# Fitting a two-helix minibinder to a NifX-family protein

Let's begin with a valine. It sits on a helix of our target, a small hydrophobic foothold among two alanines, an asparagine, a lysine and a glutamate. A second helix and a glycine-rich loop lie nearby. The target is a predicted Fe-Mo cluster-binding protein of the NifX family, from Clostridiaceae.

Here is the target: MKIAVPSEHQTLNAEVCPSFGRAPFYVIYDSENKTTDYLQNTAAGSQGGAGVQAAQFIVDQQVEAIITPRCGKNAAAVVQEAGIKLYRSISGSIENNLKAFEEQRLSLLEEIHAGFHRHGGR

And here is our starting minibinder, 68 residues long: NEDMEDEERELMQMFKFIIRMVRRFLRSGGGSSRERRRMLRQIIRLMRVLRRQMEEFLREMAEEAEEQ

Predicted structure:
Amino acid sequence: MKIAVPSEHQTLNAEVCPSFGRAPFYVIYDSENKTTDYLQNTAAGSQGGAGVQAAQFIVDQQVEAIITPRCGKNAAAVVQEAGIKLYRSISGSIENNLKAFEEQRLSLLEEIHAGFHRHGGR
Amino acid sequence: NEDMEDEERELMQMFKFIIRMVRRFLRSGGGSSRERRRMLRQIIRLMRVLRRQMEEFLREMAEEAEEQ
Repeated sequence: MKIAVPSEHQTLNAEVCPSFGRAPFYVIYDSENKTTDYLQNTAAGSQGGAGVQAAQFIVDQQVEAIITPRCGKNAAAVVQEAGIKLYRSISGSIENNLKAFEEQRLSLLEEIHAGFHRHGGR
Repeated sequence: NEDMEDEERELMQMFKFIIRMVRRFLRSGGGSSRERRRMLRQIIRLMRVLRRQMEEFLREMAEEAEEQ
């Protein structure tokens, strides 16, 4: 199973990046092979639509799950249409989040917020 | 209002992104049939998402007009 996590840095010691669409990197963890890759997010520098473009970039990596603290409404629609499940990250490192996911301790991201919506943008 | 304008801009950006994917598909005429079918399926998937989000936006516009 492949899992994507937005990251500011190329390390598992960093916290999950709170910006899904503009994170500089994605951690791609393969739980079957126990391998970790760091992919540069090609959408991070986009003038607009970074969330949807990042979502499609993740779809192209054939991941089955995403761990993030939040995700915009349109980006979420793109990944969910591809069958990818969104999980709410917990505080702590990316490594701790991956462990929590494998131990089935993460909840689905229940509230999908519009990327432009200020009322729920926290 | 600002929230409606932001959603409109996001929908337009998604449409522009789909157009770029269509152009990439059309330029891939020398590529493998499997790759081209995969690209087309991804374009169709994005079009489904765009349609759904636009229909929701249309409903929000109609609700806003009724309140005013």

Every verdict on binding comes from a prediction about the interface, and the structures too are computed rather than measured.

Our valine is target V78. The binder's second helix lies across it and its neighbours A77, E81 and A82, while the first helix meets target G48, G49, V52 and Q53. Both reach target Q56 and N74. A script picks the edits, and we compare each design with its parent, the best design so far.

## The first helix and the neighbourhood of target N74

We start with L11N, on the binder's first helix, and predicted affinity falls. The leucine only grazes target N74, and the asparagine has no steady contact. The binder shifts, gaining hydrogen bonds to target N74 and Q56 but losing packing against G48, G49 and V52. Perhaps the leucine helps seat the helix. We keep it.

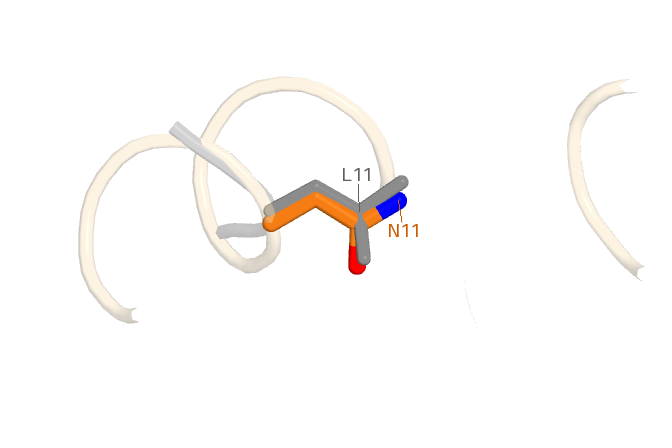
L11N, with the old binder laid onto the new pose, the old side chain gray and the new one orange; target residues, blue in other close-ups, are too distant to draw. Only one of the repeated predictions is pictured each time, with dashes for its possible hydrogen bonds; the discussion ignores those that don't recur across predictions.

Next we pair E10L on the first helix with R45I on the second, which is predicted to impair binding. Binder L10 trades the glutamate's hydrogen bond to target N74 for a backbone one and rests against K73 and N74. Binder I45 touches target E81 and A82, as the arginine does. Elsewhere, binder E60 loses its salt bridge to target K73, and binder Q13 leaves target G49. We can't divide the blame, and neither edit stays.

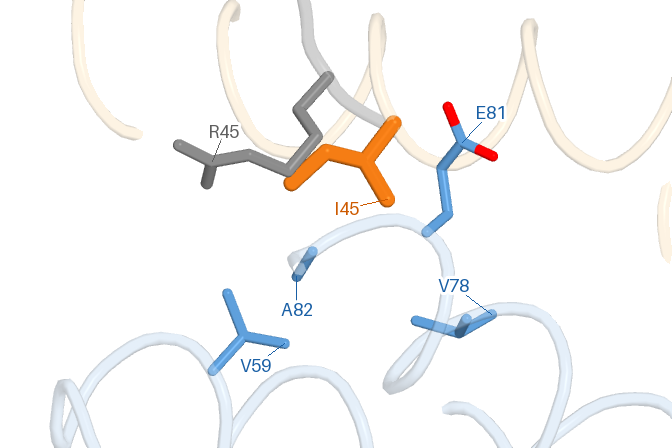
R45I with target V59, V78, E81 and A82.

M21T, farther along the first helix, is expected to reduce affinity. Methionine reaches target Q56, while the shorter threonine makes no lasting contact, and binder L46 loses touch with Q56 too. A long side chain may help close the packing here. The parent stands.

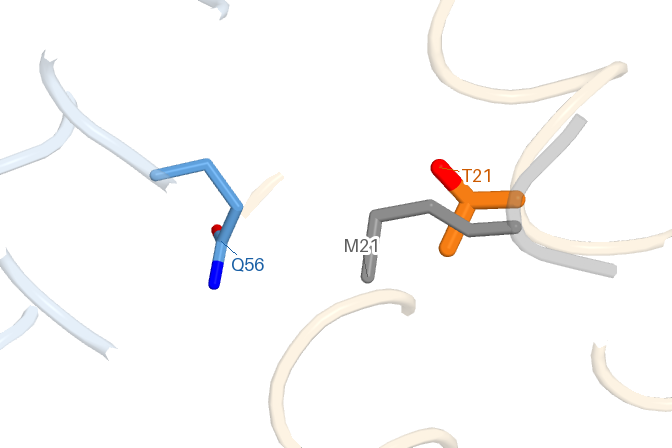
M21T beside target Q56.

## The face around target V78

Now take L46Y, on the second helix. Predicted affinity falls sharply. Leucine lies against target Q56 and V78, but with tyrosine the binder can't be placed with confidence. The likely reading is that a long, rigid ring with a polar tip doesn't fit this space, so leucine stays.

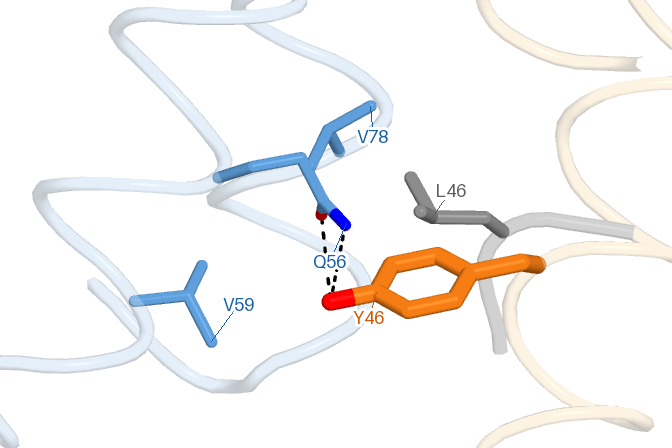
L46Y with target Q56, V59 and V78.

On the same helix, R48K together with V49N is predicted to impair binding severely. In the parent, R48 forms a salt bridge with target E81, and V49 nestles against target A77, V78 and E81. The new design has no reliable pose. Burying an amide is generally costly, and lysine offers fewer hydrogen bonds than arginine, so either edit could be responsible. We drop both.

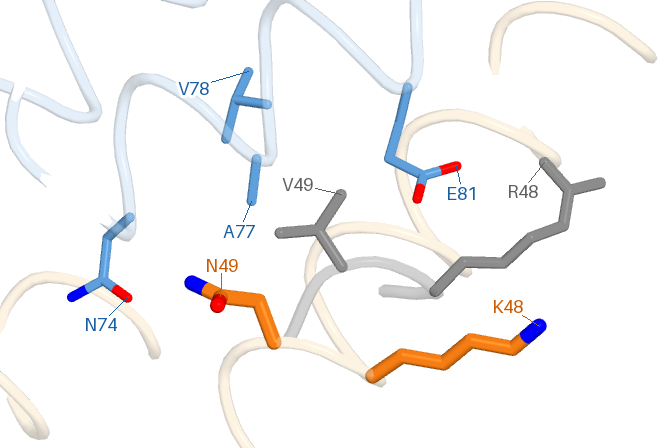
V49N and R48K with target N74, A77, V78 and E81.

## The rim and its charges

With D6R, near the binder's N terminus, predicted affinity rises. Neither side chain holds a steady contact with the target, so the contacts don't explain the gain. This design becomes the parent.

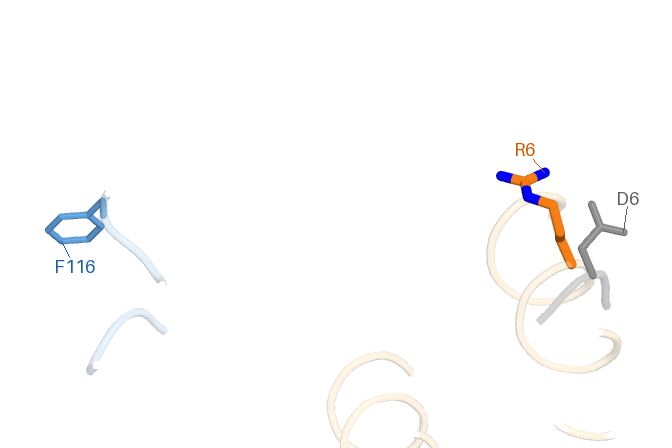
D6R with target F116.

Back on the second helix, R45F is expected to enhance affinity. Phenylalanine keeps the arginine's contacts with target E81 and A82 and adds V78, although binder E10 loses its hydrogen bond to target N74. The ring plausibly covers more of the hydrophobic patch. Recall that isoleucine here, tried alongside E10L, doesn't add that V78 contact. We carry F45 forward with R6.

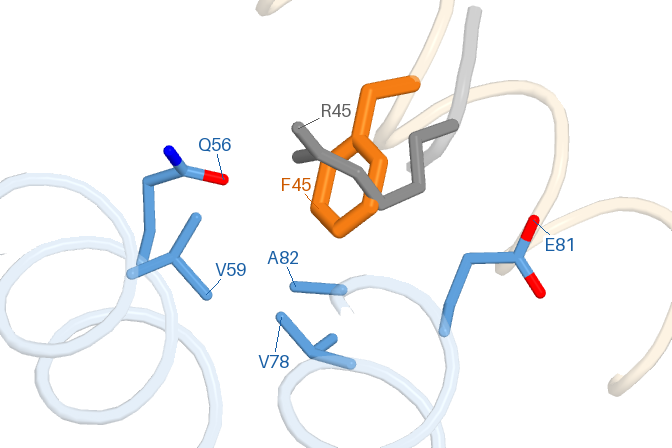
R45F with target Q56, V59, V78, E81 and A82.

What about Q13L, on the first helix? Predicted affinity is essentially unchanged. Both side chains lie against target G48 and G49. Glycines offer only backbone, so a more hydrophobic partner may have little to gain. The parent keeps its glutamine.

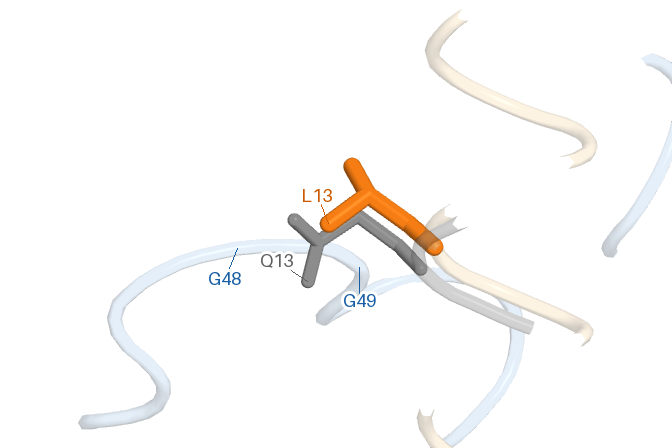
Q13L beside target G48 and G49.

R48H, on the second helix, is expected to reduce affinity greatly. Arginine pairs with target E81, and with histidine no convincing pose emerges. Histidine is shorter and mostly uncharged at neutral pH, which suggests that this position needs reach, positive charge or both. R48 stays.

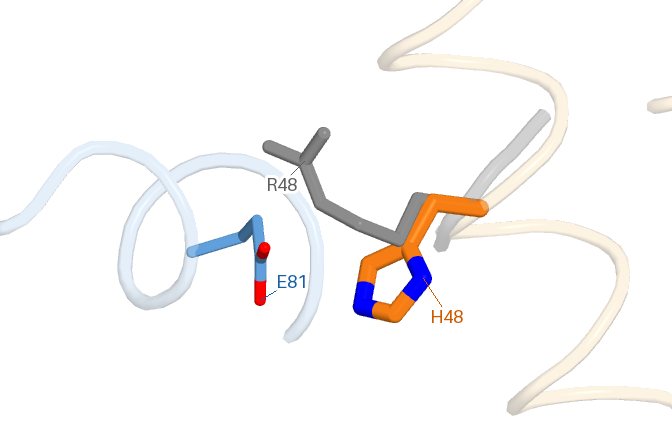
R48H with target E81, the variant laid onto the parent's pose.

Now we reverse a charge on each helix, R20E and E60K, and predicted affinity holds about level. In this parent, R20 only brushes target Q53, and E60 only brushes target K73. Binder E20 has no steady contact, while K60 puts a like charge near target K73. Meanwhile binder E56 picks up a salt bridge to that lysine, which may offset the repulsion. Neither edit is kept.

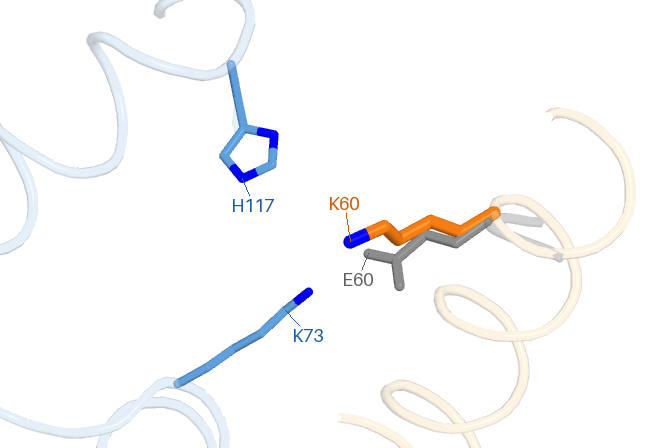
E60K with target K73 and H117.

## Along the target helix from K73 to E81

E7Y, early in the first helix, is predicted to impair binding badly. The parent's glutamate forms a salt bridge with target K73. Tyrosine leans on that lysine but has no charge to offer it. The pose shifts, and despite new contacts from binder E10 and R20, binder Q13 leaves the target's glycines and binder F17 leaves target Q56. The salt bridge may help hold this helix in register. We retain E7.

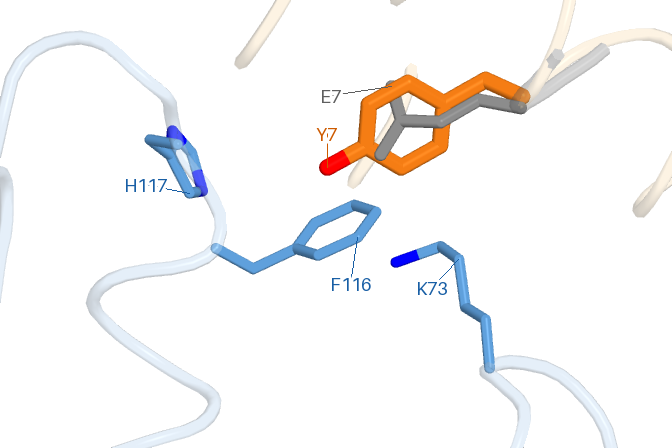
E7Y with target K73, F116 and H117, the old binder laid onto the new pose.

With two tryptophans, E7W and Q53W, predicted affinity falls steeply. Besides removing the charge that pairs with target K73, we replace the binder's own Q53, on the second helix, which hydrogen-bonds to target N74 and touches A77. No trustworthy pose remains. The tyrosine result makes position 7 a suspect, but we can't isolate the effect at 53. Both edits are discarded.

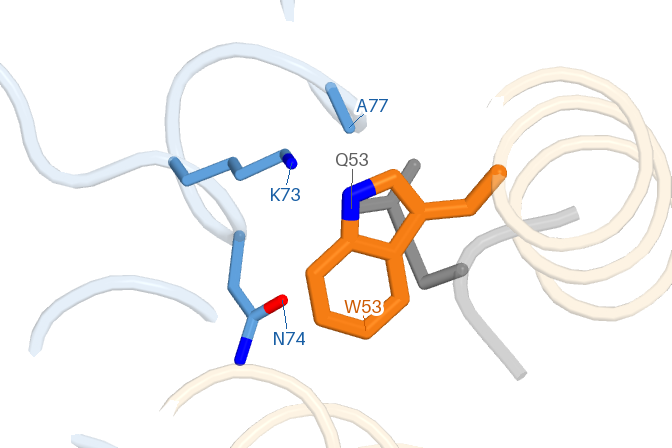
Binder Q53W with target K73, N74 and A77.

V49I adds a single carbon to the second helix, and it is expected to reduce affinity drastically. Valine fits against target A77, V78 and E81, whereas isoleucine leaves the binder's placement uncertain. Since both are hydrophobic and beta-branched, I infer that space is very tight here. Valine stays.

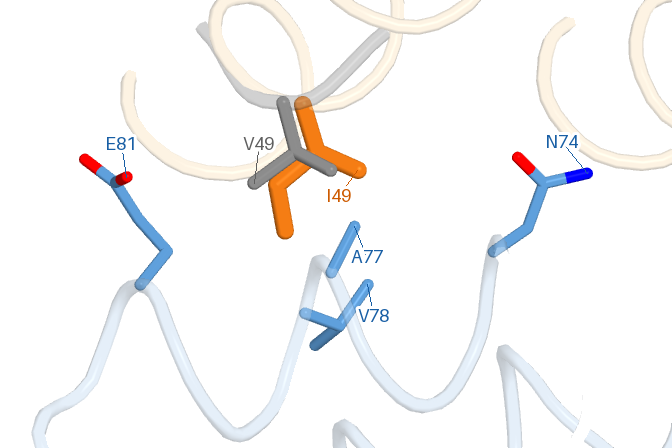
V49I with target N74, A77, V78 and E81, the variant laid onto the parent's pose.

## Between the target's helices and out to the edges

The next design combines M14F on the first helix with Q42R on the second, and it is predicted to improve binding. Binder F14 keeps the methionine's contacts with target V52 and N74 and also reaches V78. Binder R42 replaces a hydrogen bond to target D60 with a salt bridge and lies along target Q56. Fuller packing and charge pairing could both help, and we can't credit either alone. Both edits enter the parent.

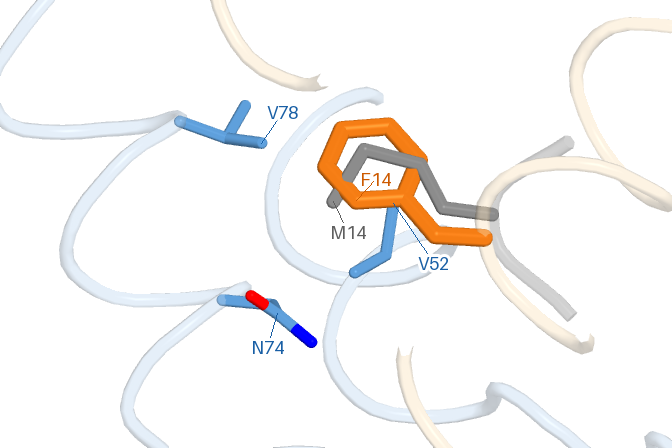
M14F with target V52, N74 and V78.

M4L, at the start of the first helix, makes no appreciable difference to predicted affinity. Neither residue engages the target steadily, which fits a position outside the interface. We leave the methionine.

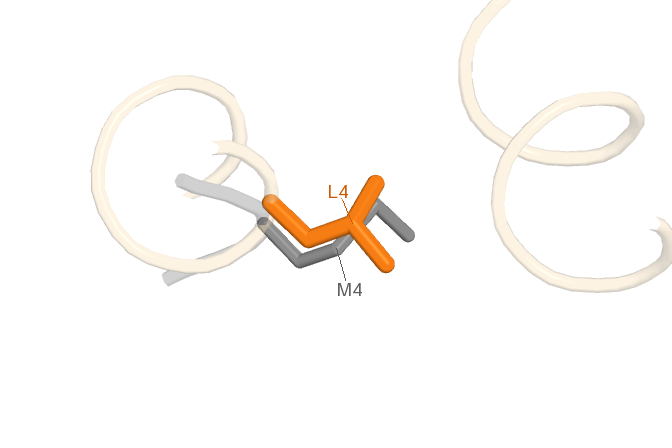
M4L, with no target residue near enough to draw.

Returning to position 13 with Q13D, we find predicted affinity about the same. Aspartate touches target G48, just as glutamine does in this parent. Taken with the leucine result, this suggests that the loop cares little which of these side chains it meets. The parent is unchanged.

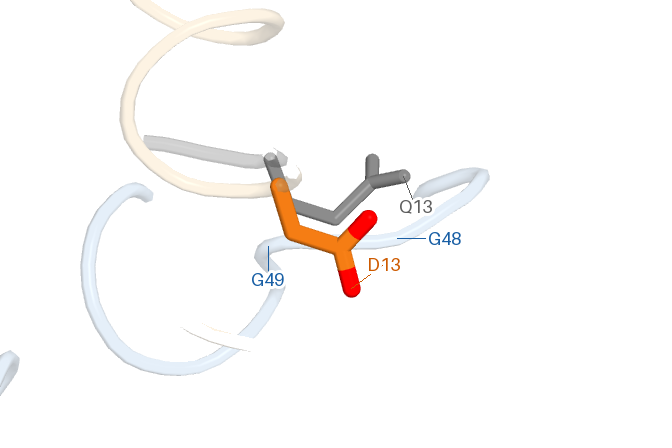
Q13D beside target G48 and G49.

## The whole interface

The best design carries D6R, M14F, Q42R and R45F. Its predicted affinity is far above that of the start, and its interface is modelled with confidence.

Here is its sequence: NEDMEREERELMQFFKFIIRMVRRFLRSGGGSSRERRRMLRRIIFLMRVLRRQMEEFLREMAEEAEEQ

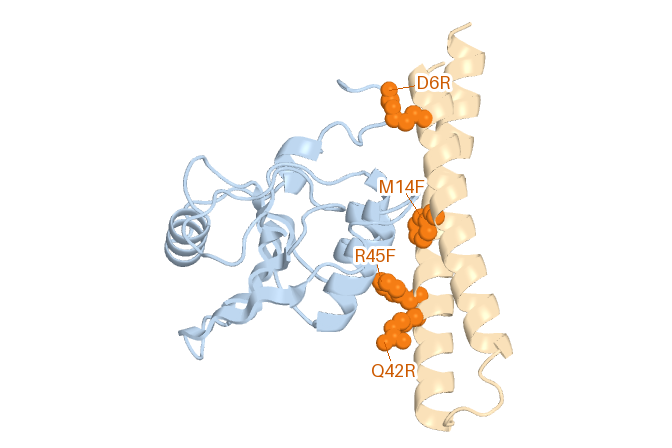
The final complex, with the target pale blue, the binder pale orange and the side chains that differ from the start as orange spheres.

So what does this target want? The predictions favor a hydrophobic cluster around target V78, with phenylalanine at binder position 45, leucine at 46 and valine at 49. They also favor phenylalanine at 14 and arginine at 42, facing target D60, though those two are tested only as a pair. Methionine is preferred to threonine at 21.

Around that cluster, they favor complementary charges: binder E7 for target K73, and binder R48 for target E81, which binder R52 also reaches in the final model. Binder F17 covers target V52, Q53 and Q56, and binder Q53 hydrogen-bonds to target N74, but neither is tested alone. Positions 4 and 13 tolerate the edits we've seen, and arginine at 6 is favored for reasons the contacts don't reveal.

What should we avoid? The predictions argue against trading the charges at binder positions 7 and 48 for rings, against asparagine at 11 and possibly 49, and against extra bulk at 46 or 49, where the binder appears to have little room to spare.